The target is the FCP1 homology domain-containing protein from an unclassified *Herbaspirillum*.

Target sequence: MKKFKRIICVDFDGVIHSYTSGWQGIANIPDPLVPGALEWLRRYTFIYDRIKNDEGDLAVQIYSARSRKRKGRQAMRKWLKTHGLEDIYLRELKFPSKKPAAFLTIDDRAICFTGTFPTAREMLDFKPWYKRGDDNESSN

Starting binder sequence: QLRVDLAGPINEMVIIKDDDGNTVYHIAVKIGDHTWERYVIVVDLKGNETVVDKSVRDDGDDDYVPDN

Every structure here was modelled, and whether a change strengthened, weakened or preserved binding was judged by computation, not by experiment.

### Variant 1: E12R/D19T/V24I

Three binder positions changed together. E12, on the first strand, formed a salt bridge with target R91 and lay against I88, although the like charge of target D87 was close by. D19, in the loop after that strand, formed a salt bridge with target R43. V24, on the second strand, only grazed target Y48.

Binding was evaluated for E12R/D19T/V24I, which was predicted to hurt binding severely. The model could not place this variant reliably, so its new contacts cannot be read. A likely reason is lost charge pairing: R12 would face target R91 with the same charge, and T19 has no charge to offer R43. The three mutations were not separated.

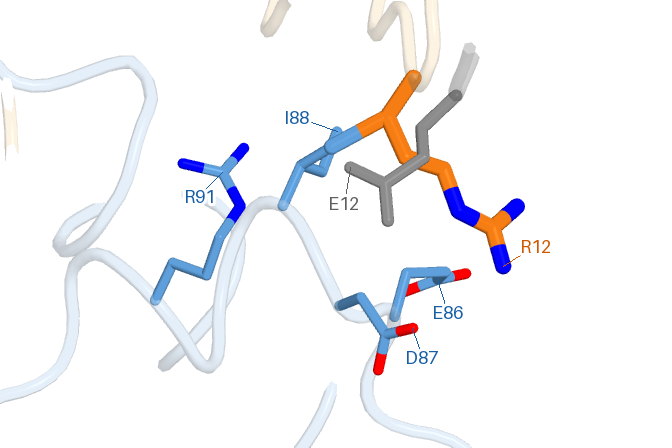
E12R in close-up, with the old side chain gray, the new one orange and target residues E86, D87, I88 and R91 blue. Here and below, any dashes link polar atoms that lie close in one sampled model; only those that persist from model to model count as bonds in the text.

### Variant 2: G21D

G21 sits on the second strand of the binder and had no lasting contact with the target. The mutation gave it a negatively charged side chain.

Under G21D, binding to the target was predicted to be about unaffected, and the running best remained the starting design. D21 made no lasting contact either, which fits a position outside the working interface.

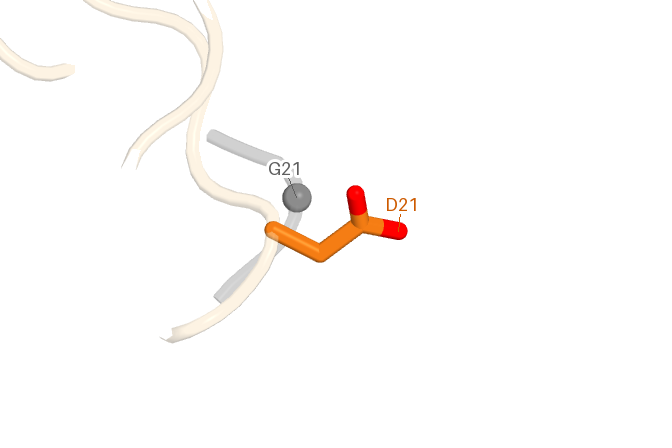
G21D in close-up, with no target residue near enough to be drawn.

### Variant 3: I16V/Y39L/D59I

I16, on the first strand, packed against target R42. Y39, on the third strand, brushed target F46. D59, in a loop near the end of the chain, lay against target R91. The mutations shortened the first side chain, removed an aromatic ring from the second and replaced a charge with a greasy group at the third.

With I16V/Y39L/D59I in place, the binder appeared in the predictions to underperform the running best. No trustworthy arrangement emerged, so the new contacts are unknown. The loss of negative charge beside R91 may have contributed, but the shares of the three mutations cannot be told apart.

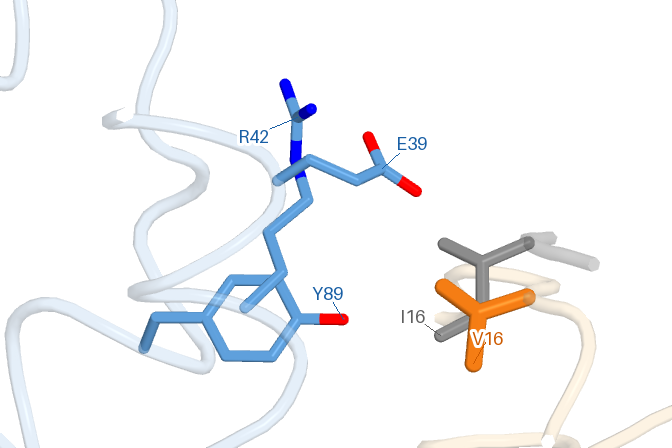
I16V in close-up, with target residues E39, R42 and Y89.

### Variant 4: Y64A

Y64 lies in the binder's C-terminal loop, where its ring packed against target R77, L90 and R91. Alanine removed nearly all of that side chain.

Binding was evaluated for Y64A, which was predicted to neither help nor hurt binding appreciably. The running best was kept. A64 had no lasting contact, and nearby salt bridges also disappeared: D63 with target R70 and R73, and D67 with K81. The contacts do not explain why so many losses carried so little predicted cost.

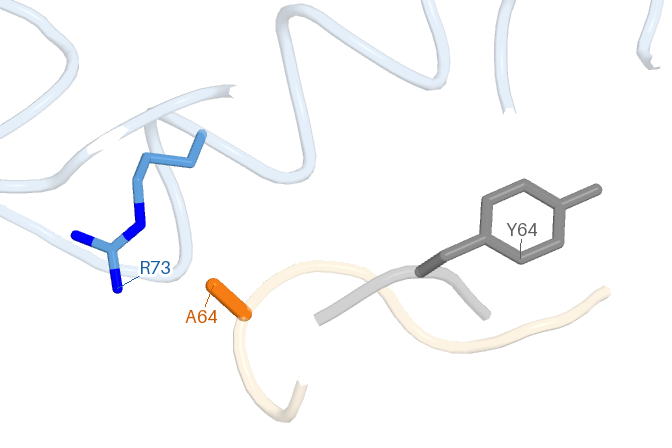
Y64A in close-up, with the old binder laid onto the new pose and target residue R73 drawn.

### Variant 5: E12F/D20E/V65A

E12 returned to the test, still paired with target R91 and resting on I88. D20, in the loop after the first strand, had no lasting contact, and V65, in the C-terminal loop, only skimmed target Q74. The mutations put an aromatic ring at 12, lengthened the acid at 20 and trimmed the side chain at 65.

Under E12F/D20E/V65A, binding to the target was predicted to be far worse. The binder's placement was too uncertain to describe. Phenylalanine could still offer I88 a greasy surface, but it cannot form a salt bridge with R91, a probable part of the problem.

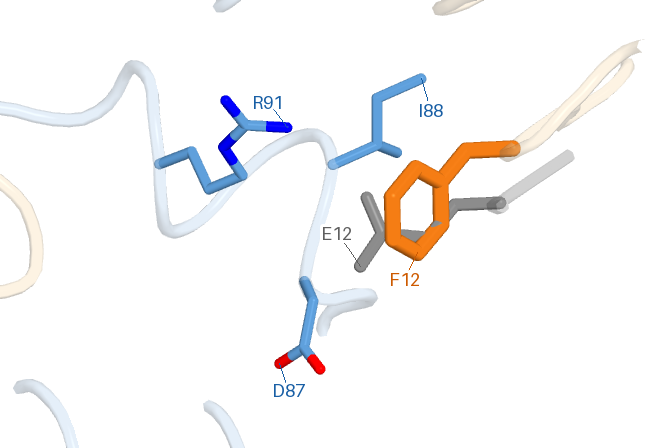
E12F in close-up, with target residues D87, I88 and R91.

### Variant 6: Y39W/D53E/D62A

Y39 brushed target F46 from the third strand. D53, on the fourth strand, had no lasting contact. D62, in the C-terminal loop, formed a salt bridge with target K94. The first two mutations kept the general character of the side chain, while D62A removed a charge.

With Y39W/D53E/D62A in place, the binder appeared in the predictions to roughly match the running best, which stayed unchanged. W39 still only brushed F46, E53 touched nothing lasting, and A62 lost its link to K94. That salt bridge was apparently dispensable, at least alongside the other two mutations.

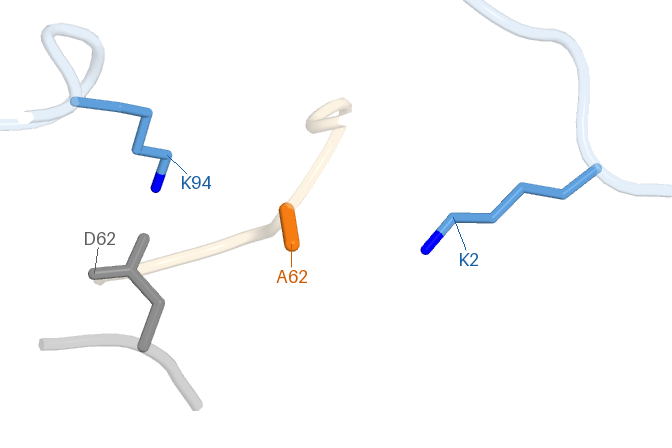
D62A in close-up, with the old binder laid onto the new pose and target residues K2 and K94 drawn.

### Variant 7: E12Y

Here E12 was changed alone. Its salt bridge with target R91 and its contact with I88 gave way to a tyrosine, which is larger, aromatic and uncharged.

Binding was evaluated for E12Y, which was predicted to hurt binding. The model did not settle on a dependable pose. With no other mutation present, the result can be assigned to position 12, and the missing negative charge opposite R91 is the simplest explanation.

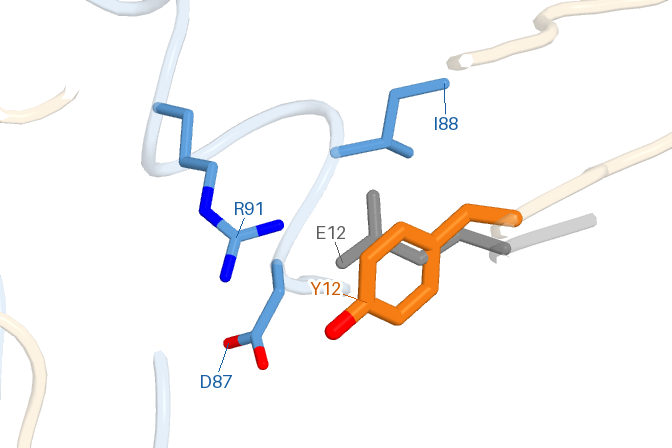
E12Y in close-up, with target residues D87, I88 and R91.

### Variant 8: R57D

R57, on the binder's fourth strand, formed a salt bridge with target E92 and packed against it, with the like charge of target K5 nearby. Aspartate reversed the charge.

Under R57D, binding to the target was predicted to be far worse. The complex could not be modelled with confidence. D57 would put a negative charge near the negative E92, so repulsion probably replaced attraction.

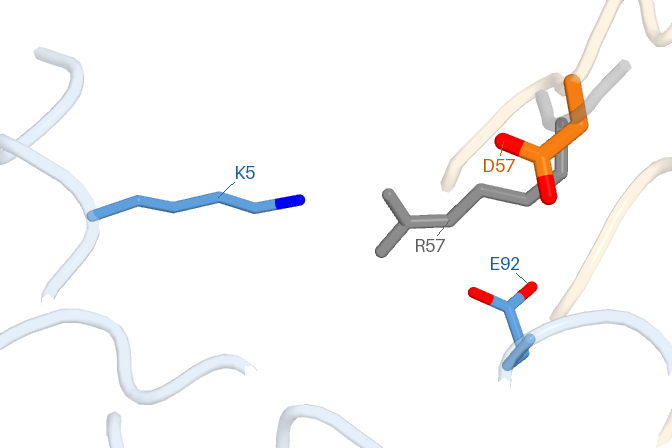
R57D in close-up, with the variant laid onto the earlier design's pose and target residues K5 and E92 drawn.

### Variant 9: R57K

The same arginine, paired with target E92, was next replaced by lysine, which keeps the positive charge on a different end group.

With R57K in place, the binder appeared in the predictions to be about level with the running best, still the starting design. K57 kept both the salt bridge and the packing with E92. Elsewhere, D63 exchanged its salt bridges with target R70 and R73 for one with K94, and Y64 no longer packed against L90. Retaining the charge at 57 likely explains the small overall effect.

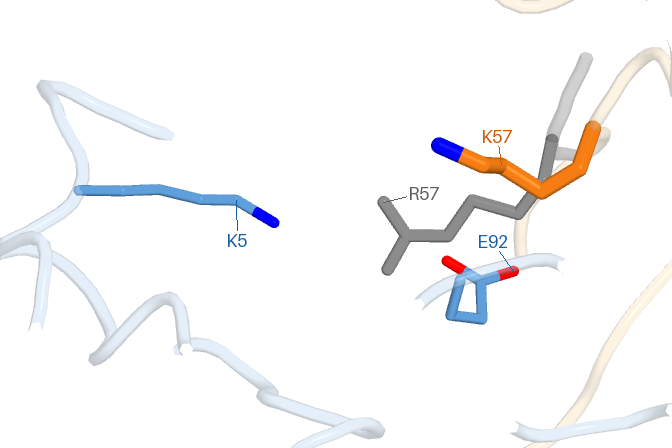
R57K in close-up, with target residues K5 and E92.

### Variant 10: D20Q

D20, in the loop after the first strand, had no lasting target contact. Glutamine removed its charge but kept it polar.

Binding was evaluated for D20Q, which was predicted to leave binding about the same, so it was not carried forward. Q20 also lacked a lasting contact. D63 lost its salt bridges with target R70 and R73, and Y64 lost its packing on L90, though neither change came with a clear predicted penalty.

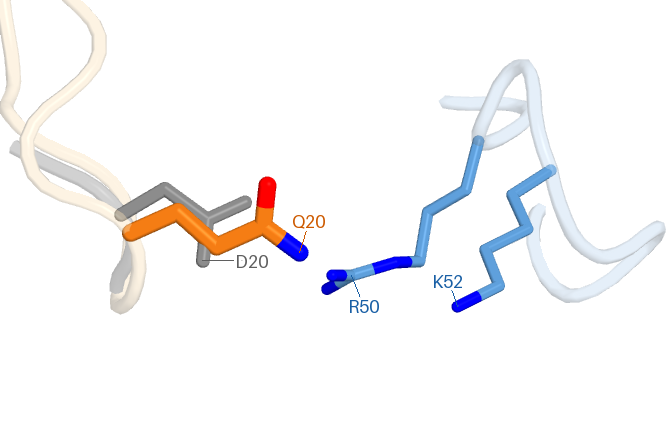
D20Q in close-up, with target residues R50 and K52.

### Variant 11: T35I/R57I

T35, on the third strand, had no lasting target contact. R57 had its salt bridge with target E92 and its like-charged neighbor K5. Both positions became isoleucine.

Under T35I/R57I, binding to the target was predicted to be better, and the pair became the new running best. I35 still touched nothing lasting, while I57 packed against target R91 and E92. Y64 lost its contact with R91. An uncharged I57 would avoid repulsion from both K5 and E92, which may have helped, but the gain cannot be divided between the two mutations.

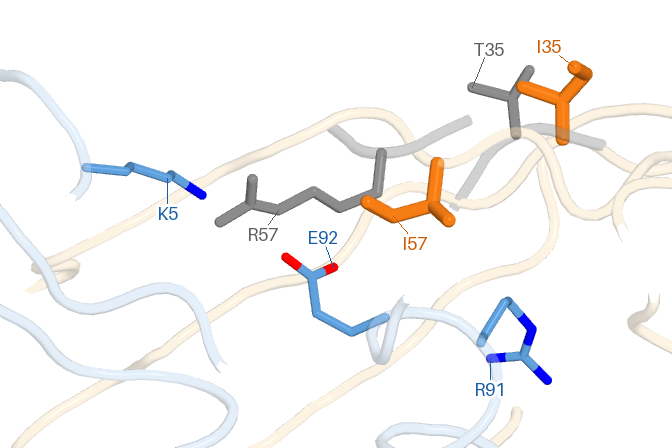
T35I and R57I in close-up, with target residues K5, R91 and E92.

### Variant 12: R38F/D63E

On the T35I/R57I background, R38 on the third strand formed a salt bridge with target E92 and packed against F46 and I88, with the like-charged K5 close by. D63, in the C-terminal loop, formed salt bridges with target R70 and R73. The mutations replaced the arginine with an aromatic ring and lengthened the acid.

With R38F/D63E in place, the binder appeared in the predictions to fall far short of the running best. Its new contacts could not be resolved. F38 cannot pair with E92, a plausible cause, since E63 at least kept its charge, but the two mutations were not tested apart.

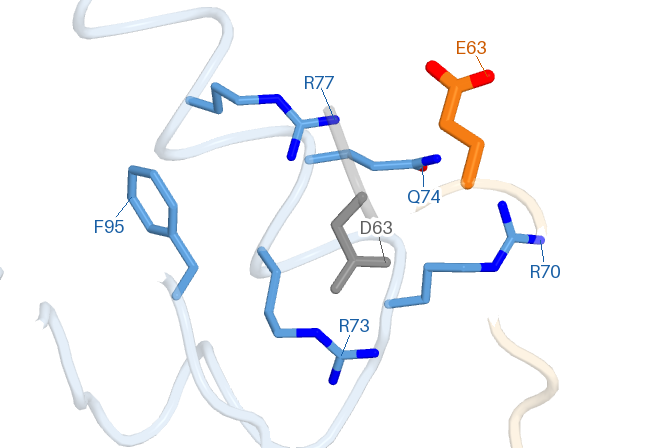
D63E in close-up, with target residues R70, R73, Q74, R77 and F95.

### Variant 13: Y64D

In the running best, Y64 packed against target R77 and L90. Aspartate exchanged the ring for a short, negatively charged side chain.

Binding was evaluated for Y64D, which was predicted to help binding greatly. It joined T35I and R57I in the running best. D64 packed against target R70 and R73 and formed salt bridges with both, while D63 lost its bridge to R73 and D67 its bridge to K81. A negative charge suits this arginine-rich patch, which probably accounts for the predicted gain.

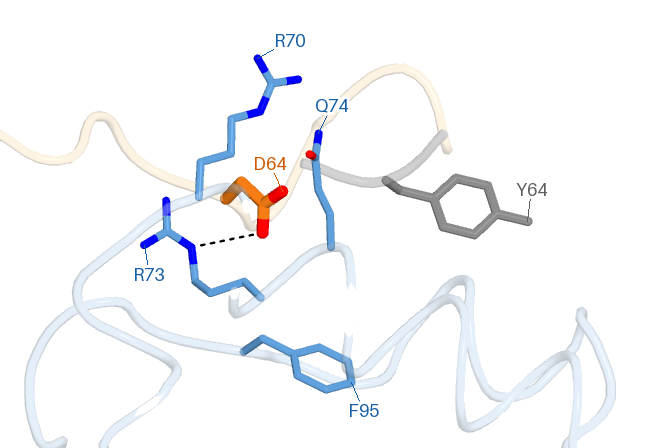
Y64D in close-up, with the old binder laid onto the new pose and target residues R70, R73, Q74 and F95 drawn.

### Variant 14: E12L/I27L/D64N

E12 still formed a salt bridge with target R91. I27, on the second strand, barely reached target I88. D64 held its new salt bridges with R70 and R73. Leucine replaced the first two residues, and asparagine replaced the third.

Under E12L/I27L/D64N, binding to the target was predicted to be far worse. No reliable pose was obtained. Two negative charges facing target arginines were removed at once, a likely source of the loss, though the mutations cannot be ranked against one another.

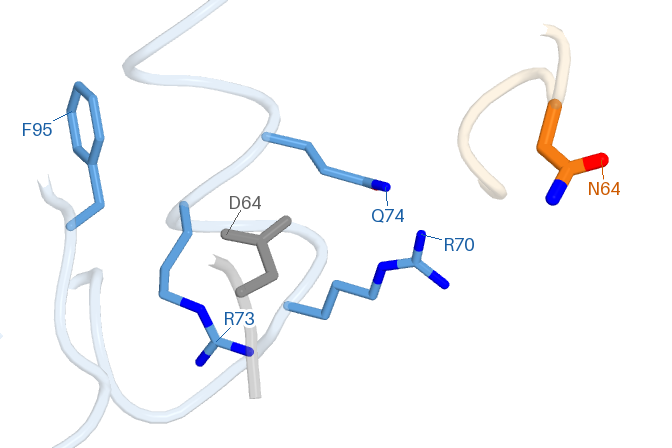
D64N in close-up, with the variant laid onto the earlier design's pose and target residues R70, R73, Q74 and F95 drawn.

### Variant 15: G21D/S55A/D64Y

G21, on the second strand, and S55, on the fourth, had no lasting target contacts. D64 formed salt bridges with target R70 and R73. The mutations added a charge at 21, removed a hydroxyl at 55 and returned position 64 to its original tyrosine.

With G21D/S55A/D64Y in place, the binder appeared in the predictions to outbind the running best, and all three mutations were carried forward. The binder shifted on the target. Y64 packed against R77 and R91, and its side chain hydrogen-bonded to the backbone of R91. The backbone of K17 gained a hydrogen bond to target R43, and D53 now packed against Y48. D21 and A55 touched nothing lasting. The new contacts may explain the gain, but no single mutation can claim it.

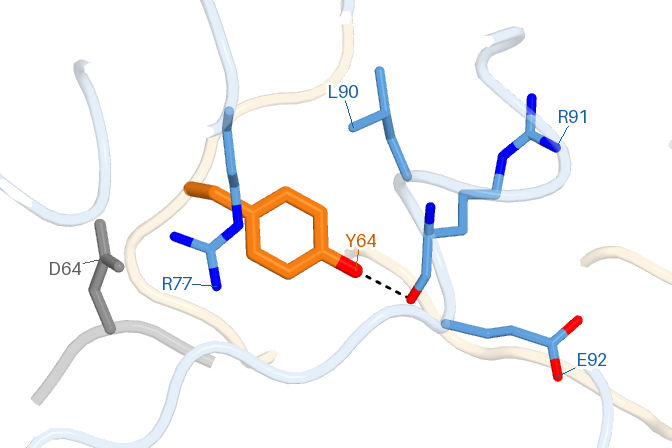
D64Y in close-up, with the old binder laid onto the new pose and target residues R77, L90, R91 and E92 drawn.

### Variant 16: E12H

E12 was again changed alone, from an acid in a salt bridge with target R91 to histidine, an aromatic side chain that carries no negative charge.

Binding was evaluated for E12H, which was predicted to hurt binding severely. The pose was too doubtful to interpret. As with tyrosine, the lost attraction to R91 is the likeliest reason.

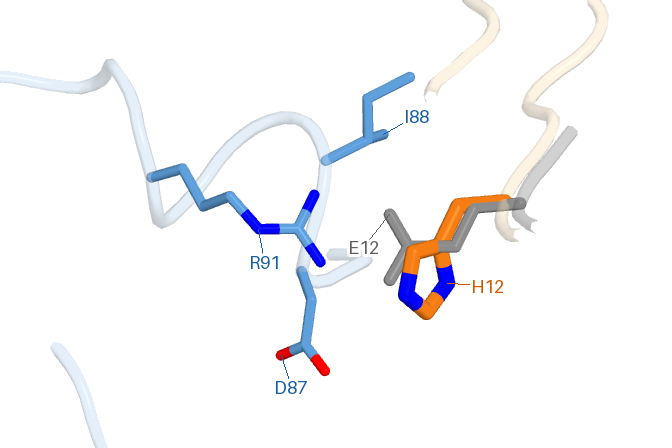
E12H in close-up, with the variant laid onto the earlier design's pose and target residues D87, I88 and R91 drawn.

### Variant 17: W36E/R38N

Both positions lie on the third strand. W36 packed against target R91, while R38 formed a salt bridge with E92 and packed against F46 and I88. The mutations replaced the large ring with an acid and the arginine with a shorter, uncharged side chain.

Under W36E/R38N, binding to the target was predicted to be far worse. The model offered no dependable view of the new contacts. N38 cannot form the salt bridge with E92, which probably mattered, but the effect of W36E alone remains unknown.

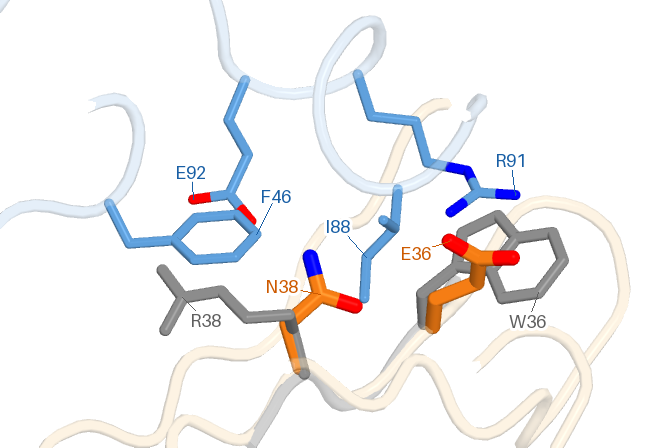
W36E and R38N in close-up, with the variant laid onto the earlier design's pose and target residues F46, I88, R91 and E92 drawn.

### Variant 18: I16D

I16, on the first strand, packed against target R42 and R43. Aspartate is smaller and charged.

With I16D in place, the binder appeared in the predictions to underperform the running best by a wide margin. The binder shifted, and D16 made only slight contact with target Y89. D63 gained a salt bridge with R73, but the K17 backbone bond to R43, the D19 hydrogen bond to Y44 and the D53 contact with Y48 all vanished. The short acid probably could not replace isoleucine's packing, despite the arginines nearby.

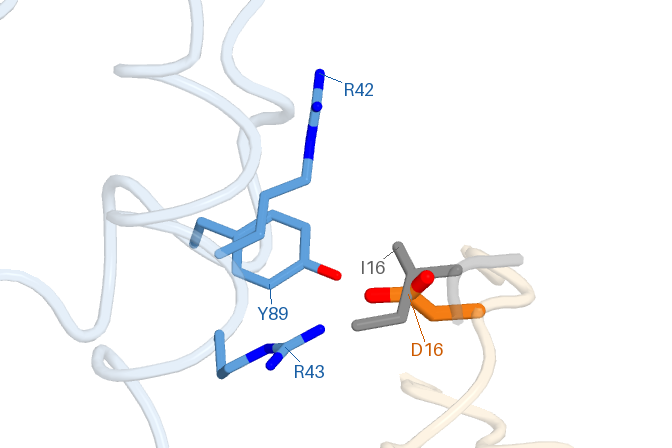
I16D in close-up, with target residues R42, R43 and Y89.

### The final design

The overall best was the design from variant 15, predicted to bind far better than the start. It differs from the start by G21D, T35I, S55A and R57I, with tyrosine at position 64 once more.

Final binder sequence: QLRVDLAGPINEMVIIKDDDDNTVYHIAVKIGDHIWERYVIVVDLKGNETVVDKAVIDDGDDDYVPDN

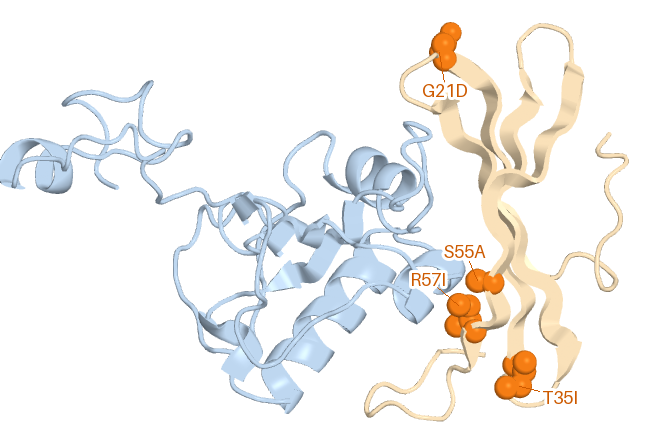
The whole final complex, with the target pale blue, the binder pale orange and the side chains that differ from the start shown as orange spheres.

### What this target wants from a binder

The predictions favor a binder that matches charge to charge across a surface rich in arginine. Position 12 is the clearest case: they favor keeping glutamate there, opposite target R91. Tyrosine and histidine each lowered predicted binding on their own, and arginine, phenylalanine and leucine did so in combinations.

Position 16 favors a greasy side chain large enough to pack against R42 and R43. Aspartate alone was strongly unfavorable, and valine appeared only in a weaker combination. At position 38, arginine can pair with E92 while packing against F46 and I88. Both replacements coincided with large predicted losses, but each came with another mutation. The case for tryptophan at 36, against R91, is also unresolved.

Position 57 sits between K5 and E92. Lysine was tolerated in place of arginine, and isoleucine was part of a predicted improvement, but aspartate is best avoided. Position 64 depends on its surroundings: aspartate helped on one background by meeting R70 and R73, while tyrosine served the final design by meeting R77 and R91.

Not every contact deserves equal protection. The salt bridge from D62 to K94 was lost without a clear predicted cost. V14, H26, A28, V40 and V52 also touch the target in the final model, but they were never varied, so their importance remains an open question.